How does a small helical protein hold on to a surface that is mostly polar? The site considered here is rich in glutamate and aspartate, with a few nonpolar side chains among them, so a binder must offer contacts that repay the cost of displacing water. The target is the DNA starvation/stationary phase protection protein of a Gracilibacteria bacterium.

Target sequence: MMNEETKNLSTSALNHLLAAFTVTAQNARFCHWNVVGPVFEDNHEMFEDLYTFLAESIDEIAERVRALQEFPMSKLADYLTETSLQEYSLPMTAPQMQGAVLKDLEHISDEMHTFIKNTEDDHVTQDLIIGLKKEIEKKAWMFRAMLGK

Starting minibinder, 93 residues: SEPTLKSVDAEFLRDARELFAAIRRSGLPQPDARALSRGVNSLILDVDRALREADERGASPEEIQRLKDDVRRKVRILQDAIARAAAENRRRQ

Here is the predicted structure of the unmutated complex.
């Protein structure tokens, strides 16, 4: 049986990622709706691909919290308070949208590094976070490539 | 005995576990409990970043001791915040 202290670390990490992913998903929707310019089609698809991935991931994270017999953070206001990520506002050019998303994905990946280390006593949670970090880094690479980096 | 970065990390993670447990035992209303938990998470991220930076520059034993002391101080601040919130909550009930 997992001890209470290990469960508390896992739940706290998962709720933090739930908040960060939810805010990022909405920012990806913001970019999907508002992007303009000569590369519109590629950007439109890339932002949609991102929030679709994040939506599936959000469900996985929340359900892991439930499997730990805890209740996930479930209010939008709580997500905005929990994460340091901020909602986007117009005006933004397509490169600015790409750059903001890239910066946020890199920030999330760095936080996941810490949480992977700190959840080593909860192998199932750790494995979930490792898998999500791989996908976050793949998305970050794609946005980095779009910016020519 | 002289601390290592690994020993500072291990001590801090034990302290972080205890901070979350104290918040849970406090019976605080959810907004208050979430605010304190956010503070603990922020500290977790800050401490890990500081440990990684110290490792990168090859921190001396003296620098590691200063980091240990700083981490302990920040843990005490959160311990005190939790205790004050819990005491205030009991008075309102």
């Amino acid at each position: 049986m997992m001890n209470e202290e290990t469960k508390n670390l896992s739940t706290s990490a998962l709720n933090h990622l739930l908040a960060a992913f939810t805010v990022t998903a909405q920012n990806a929707r913001f970019c999907h709706w508002n992007v303009v310019g000569p590369v519109f089609e590629d950007n439109h698809e890339m932002f949609e691909d991102l929030y679709t991935f994040l939506a599936e991931s959000i469900d996985e994270i929340a359900e892991r919290v439930r499997a730990l017999q805890e209740f996930p953070m479930s209010k939008l206001a709580d997500y905005l308070t929990e994460t340091s990520l901020q909602e986007y506002s117009l005006p933004m050019t397509a490169p600015q949208m790409q750059g903001a998303v890239l910066k946020d994905l890199e920030h999330i990946s760095d936080e996941m590094h810490t949480f992977i280390k700190n959840t080593e006593d909860d192998h199932v949670t750790q494995d979930l976070i490792i898998g999500l970090k791989k996908e976050i880094e793949k998305k970050a690479w794609m946005f980095r490539a779009m910016l020519g980096k | 005995s002289e601390p290592t970065l690994k020993s500072v990390d291990a001590e801090f993670l034990r302290d972080a576990r205890e901070l979350f447990a104290a918040i849970r035992r406090s019976g605080l209303p959810q907004p208050d409990a979430r605010a304190l938990s956010r503070g603990v998470n922020s500290l977790i991220l800050d401490v890990d970043r500081a440990l990684r930076e110290a490792d990168e520059r090859g921190a001396s034993p003296e620098e590691i001791q200063r980091l240990k002391d700083d981490v302990r101080r920040k843990v005490r601040i959160l311990q005190d915040a939790i205790a004050r919130a819990a005491a205030e909550n009991r008075r309102r009930q």

All structures and binding outcomes here come from computational prediction, and none has been measured. The binder meets the target with its first two helices. Substitutions are always in the binder, and each variant is made from and compared with the reference, meaning the best design so far.

What happens when L13F, R17E and D48V are combined? In helix 1, Leu13 rests against the target's Asn118, while Arg17 lies along its Glu5 and Leu9 and pairs with Asp121. In helix 2, Asp48 hydrogen-bonds to target Thr114 and pairs with Lys117.

Result: Predicted affinity falls sharply, and no reliable binding arrangement emerges. Placing a negative charge near target Glu5 and Asp121 and removing the partner of Lys117 could both hurt, but the substitutions cannot be judged separately.

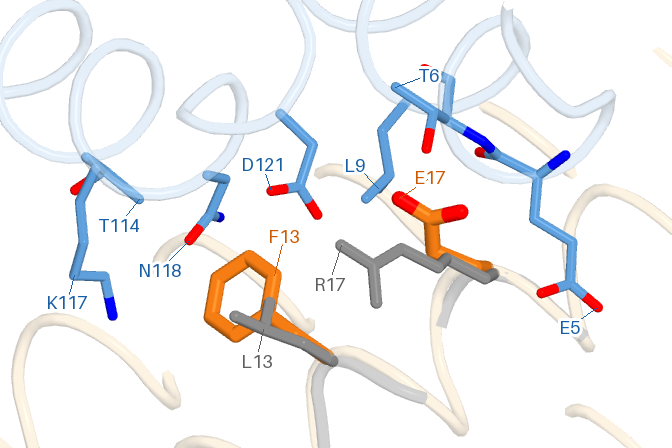
L13F and R17E overlaid on the reference near target Glu5, Leu9, Asn118 and Asp121, with old side chains gray, new ones orange and target residues blue. Only one of the repeated predictions is pictured each time, with dashes for its possible hydrogen bonds; a bond that most other predictions lack is treated as absent in the text.

What does L45Q do? Leu45, in helix 2, nestles among the target's His16, Glu111, Thr114 and Phe115.

Result: There is a large decrease in predicted affinity, with no dependable placement of the binder. Glutamine probably brings an amide that needs hydrogen bonds into a spot better suited to hydrocarbon.

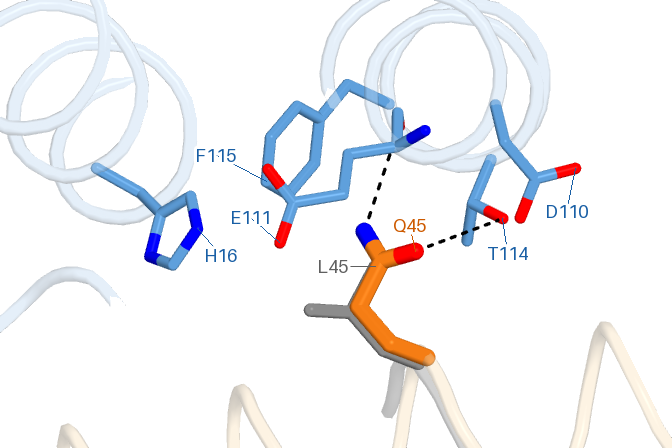
L45Q beside target His16, Glu111, Thr114 and Phe115.

Can methionine stand in for a ring, as in F20M? The binder's Phe20, in helix 1, lies against target Asn8, Leu9 and Ser12.

Result: Predicted affinity decreases. Met20 only grazes Asn8 and Ser12 and misses Leu9, although binder Arg24 now leans on Asn8. A broad, rigid ring seems to cover this patch better than a flexible chain.

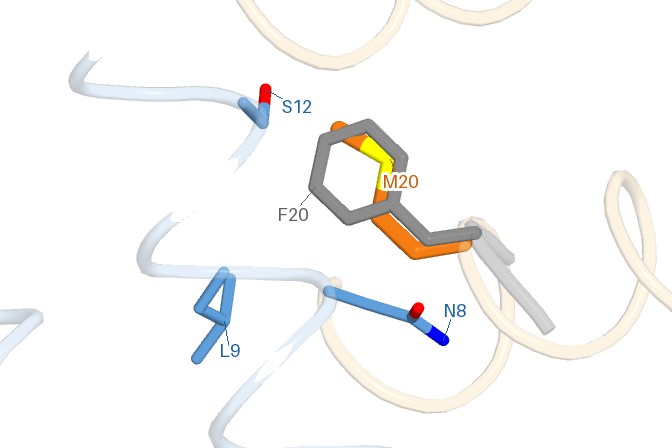
F20M with target Asn8, Leu9 and Ser12.

How do R24E, R38F and L45H fare together? Arg24, in helix 1, forms salt bridges with target Glu4 and Glu70 and a hydrogen bond with Asn8. Arg38, in helix 2, lies across target Thr81 and Glu82, and Leu45 sits by Phe115.

Result: Predicted affinity falls steeply, leaving the binder's position uncertain. Charge reversal beside glutamates and a polar ring at position 45 are both plausible causes.

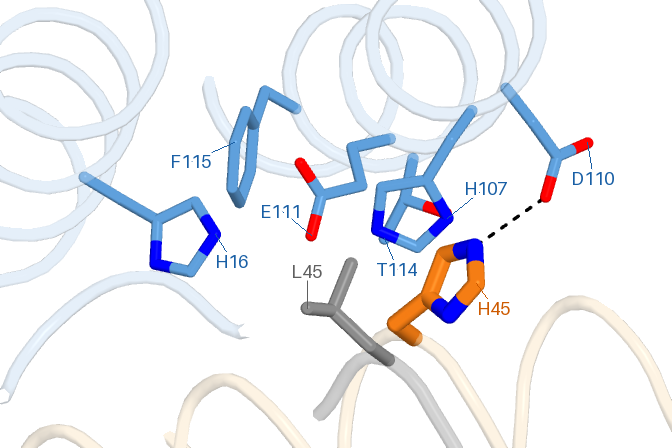
L45H near target His16, Glu111, Thr114 and Phe115.

What about D9F, R38K and L45S? Asp9, in helix 1, pairs with target Lys117, Arg38 contacts Thr81 and Glu82, and Leu45 fills the space beside Phe115.

Result: The variant has far lower predicted affinity and no trustworthy bound structure. Small, polar serine probably leaves the leucine's space unfilled, though the other substitutions may contribute.

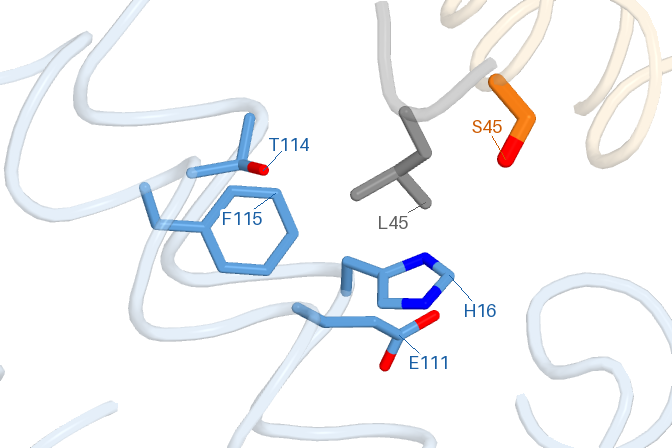
L45S with target His16, Glu111, Thr114 and Phe115.

How does L45K behave? Leu45 touches the target's acidic Glu111 as well as His16, Thr114 and Phe115.

Result: Predicted affinity decreases greatly, and the complex cannot be modelled with confidence. Any attraction to Glu111 apparently fails to repay the loss of leucine's fit and the cost of partly burying a charge.

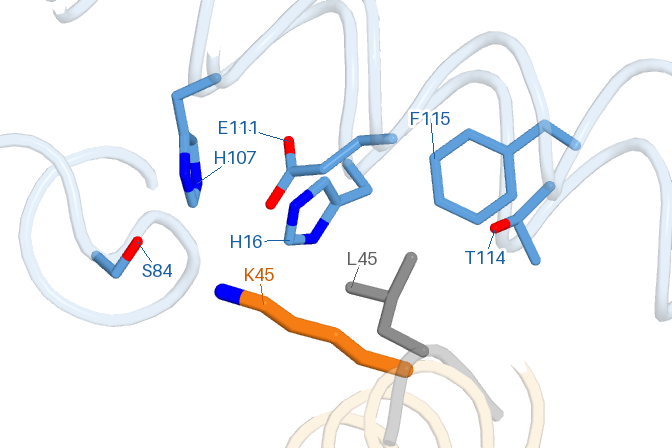
L45K overlaid on the reference, near target His16, Glu111, Thr114 and Phe115.

What follows from R34V? Arg34, in helix 2, rests on the target's loop residue Met73 and forms a salt bridge with Asp78.

Result: Predicted affinity falls. Val34 touches target Met73, Asp78 and Thr81, while new hydrogen bonds join binder Gln30 to Asp78 and binder Arg38 to the Thr81 backbone. These evidently do not make up for the arginine, whether its reach or its charge is missed.

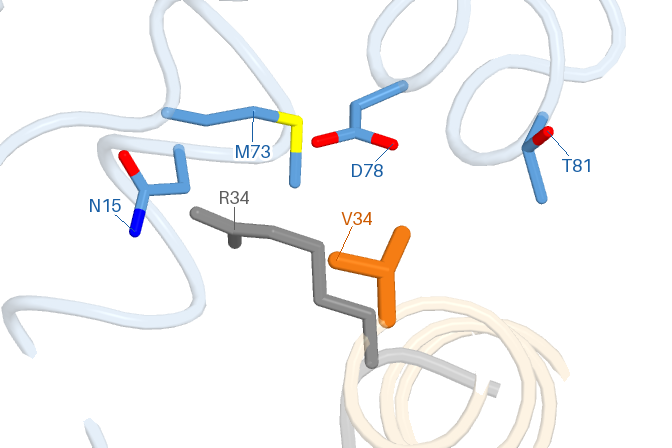
R34V beside target Met73, Asp78 and Thr81.

What is the combined effect of L45I, D48F and R52E, all in helix 2? Leu45 adjoins target Phe115, Asp48 engages Thr114 and Lys117, and Arg52 pairs with Asp110 while lying against His113.

Result: A large fall in predicted affinity comes with no convincing binding arrangement. The variant removes salt-bridge partners and sets a glutamate near target Asp110, so it cannot show whether isoleucine alone would be tolerated.

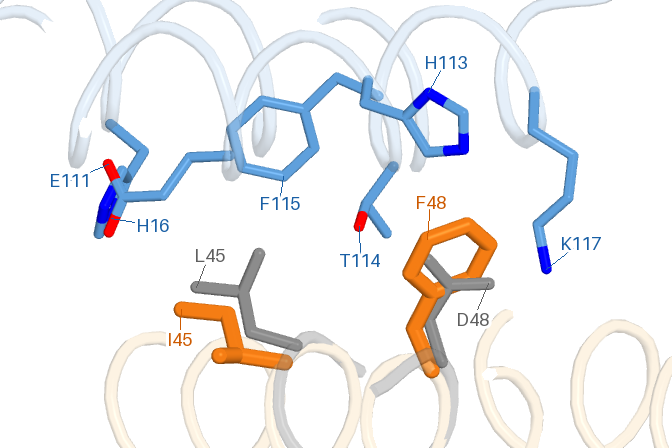
L45I and D48F overlaid on the reference, near target Glu111, Thr114, Phe115 and Lys117.

Where does R34Y lead? Here tyrosine replaces the arginine that contacts target Met73 and pairs with Asp78.

Result: Predicted affinity increases, and this variant becomes the reference. Tyr34 lies against both Met73 and Asp78 without a salt bridge, and binder Arg24 now sits near the like-charged target Lys7. Taken with valine, this suggests that a large contact surface matters more at position 34 than positive charge.

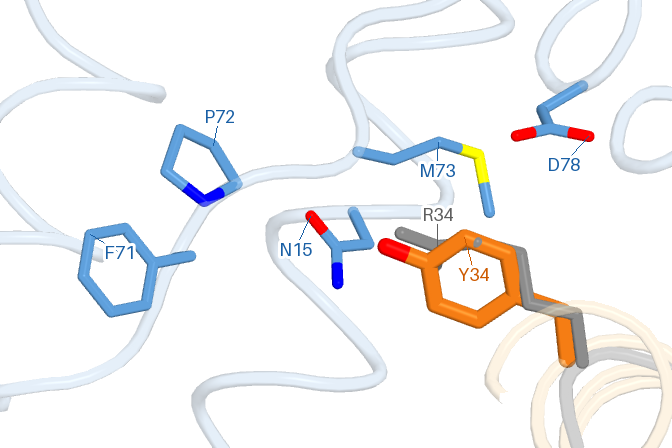
R34Y with target Pro72, Met73 and Asp78.

What do R17N, Y34T and R49N do together? Arg17 pairs with target Asp121, Tyr34 covers Met73 and Asp78, and Arg49, in helix 2, pairs with Asp110.

Result: Predicted affinity decreases markedly. Asn17 still touches target Glu5 and Leu9 but loses the salt bridge, Thr34 makes no lasting contact, and Asn49 merely brushes Asp110. Binder Phe20 leaves Leu9, and binder Asn41 trades its hydrogen bond to the Ser12 backbone for one to His16. Shortening several side chains at once probably loosens the whole interface.

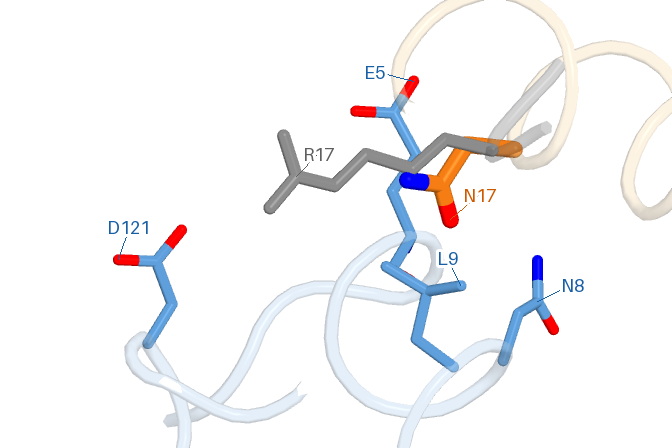
R17N near target Glu5, Leu9 and Asp121.

How does the binder respond to R17K, R24S and R49K? These arginines pair, respectively, with target Asp121, with Glu4 and Glu70, and with Asp110.

Result: Predicted affinity is about the same, and the reference stays. Lys17 preserves the arginine's contacts, but Ser24 scarcely reaches target Glu4 and Asn8, Lys49 finds no steady partner, and binder Arg52 loses a hydrogen bond to Thr114. The salt bridges at positions 24 and 49 appear dispensable in this combination.

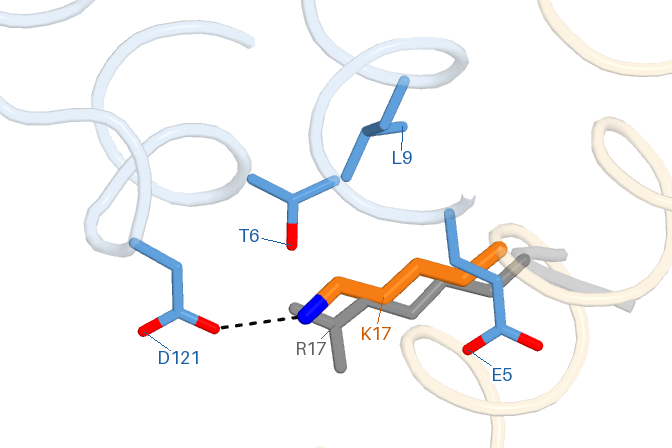
R17K with target Glu5, Leu9 and Asp121.

Does D32E make a difference? Asp32, in helix 2, has no persistent contact with the target.

Result: Predicted affinity hardly changes, so the substitution is not kept. Glu32 also stays clear of the target, and binder Arg24 is no longer close to Lys7. Little effect is expected when the charge is preserved away from the interface.

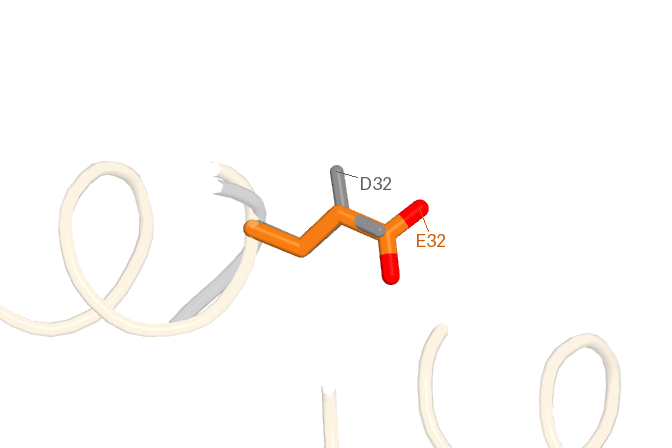
D32E, with no target residue close enough to be drawn.

What comes of R17K, R24K and P31K? Arg17 pairs with target Asp121, Arg24 engages Glu4, Glu70 and Asn8, and Pro31, in helix 2, has no regular target contact.

Result: Predicted affinity rises, and all three substitutions pass into the new reference. Lys17 and Lys24 reproduce the arginines' interactions, Lys31 finds no stable partner, and binder Phe20 loses touch with Asn8. These contacts do not explain the gain. Extra positive charge near an acidic target might help, but P31K is not tested alone.

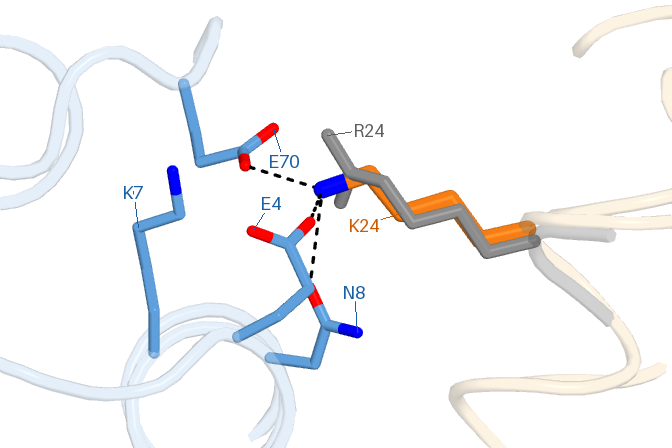
R24K among target Glu4, Lys7, Asn8 and Glu70.

What happens with A21T, S37N and I44A? Ala21, in helix 1, just reaches target Asn8. In helix 2, Ser37 has no steady contact, and Ile44 lightly touches target Leu9, Thr114 and Asn118.

Result: Predicted affinity increases, making this the reference. Thr21 sits against target Glu4 and Glu5 and hydrogen-bonds to Asn8, while Asn37 skims Ser12 and Ala44 skims Thr114 and Asn118. Binder Arg25 takes over Glu4 from Lys24, which also leaves Asn8 and Lys7. Binder Phe20 regains Asn8, and Asp9 settles against Lys117. Threonine's added contacts offer a plausible explanation, though the credit belongs to the set.

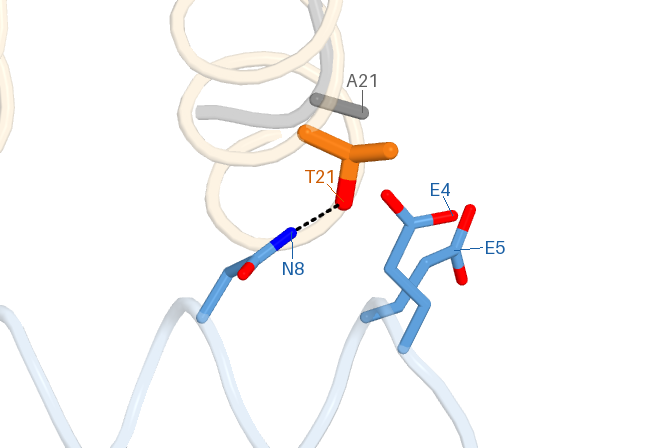
A21T beside target Glu4, Glu5 and Asn8.

How does D48P compare? Asp48 lies against target Thr114 and Lys117, making a hydrogen bond to the former and a salt bridge with the latter.

Result: Predicted affinity falls. Pro48 keeps only a nonpolar contact with Thr114, and binder Asp9 no longer rests against Lys117. New contacts from binder Leu45 to His16 and from the Ala44 backbone to Asn118 do not compensate. The lost polar interactions probably matter, and proline may also strain the helix.

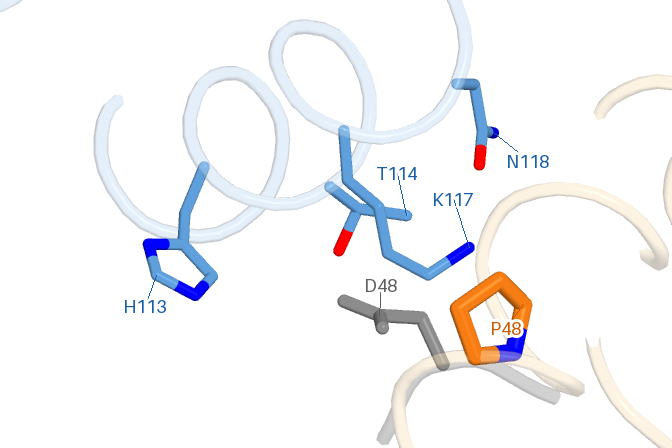
D48P near target Thr114, Lys117 and Asn118.

What is the effect of K17A, K24G and R38L? Lys17 pairs with target Asp121, Lys24 pairs with Glu70, and Arg38 lies over Thr81 and Glu82.

Result: Predicted affinity decreases substantially. Ala17 still touches target Glu5 and Leu9, and Leu38 still touches Thr81 and Glu82, but both salt bridges vanish and Gly24 makes no steady contact. Binder Asn41 gains a hydrogen bond to Glu82, while Phe20 loses Asn8 and Thr21 loses Glu5. Stripping positive charge from this face is a likely cause, perhaps compounded by glycine weakening helix 1.

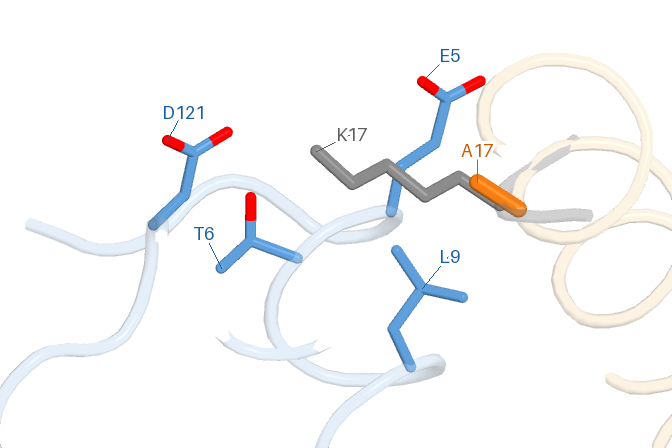
K17A with target Glu5, Leu9 and Asp121.

The best design overall carries R17K, A21T, R24K, P31K, R34Y, S37N and I44A. Its interface is modelled with confidence, and its predicted affinity is far above that of the start.

Final sequence: SEPTLKSVDAEFLRDAKELFTAIKRSGLPQKDAYALNRGVNSLALDVDRALREADERGASPEEIQRLKDDVRRKVRILQDAIARAAAENRRRQ

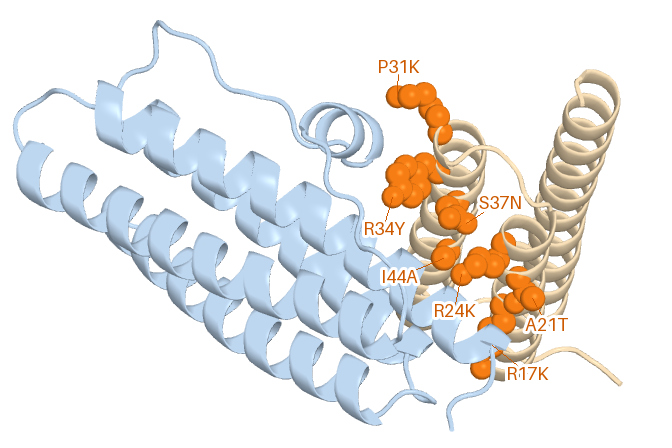
The final complex, with the target pale blue, the binder pale orange and side chains that differ from the start shown as orange spheres.

For this target, the predictions favor a few well-fitted nonpolar and aromatic side chains surrounded by complementary charges. The clearest are binder Leu45 against target Thr114 and Phe115, Phe20 over Leu9, and Tyr34 on Met73 and Asp78. They also favor Asp48 facing target Lys117. With less certainty, because these come from combined substitutions, they favor lysine or arginine at position 17 for target Asp121 and threonine at 21 for Asn8. Binder Asp9 and Arg52 retain their salt bridges with Lys117 and Asp110 but are never tested alone, while positions 24 and 49 seem more forgiving.

The predictions argue against polar or charged residues at binder position 45, methionine at 20, short side chains at 34 and proline at 48. They also discourage combinations that put glutamate opposite the target's acidic residues or leave the binder's contact face with much less positive charge.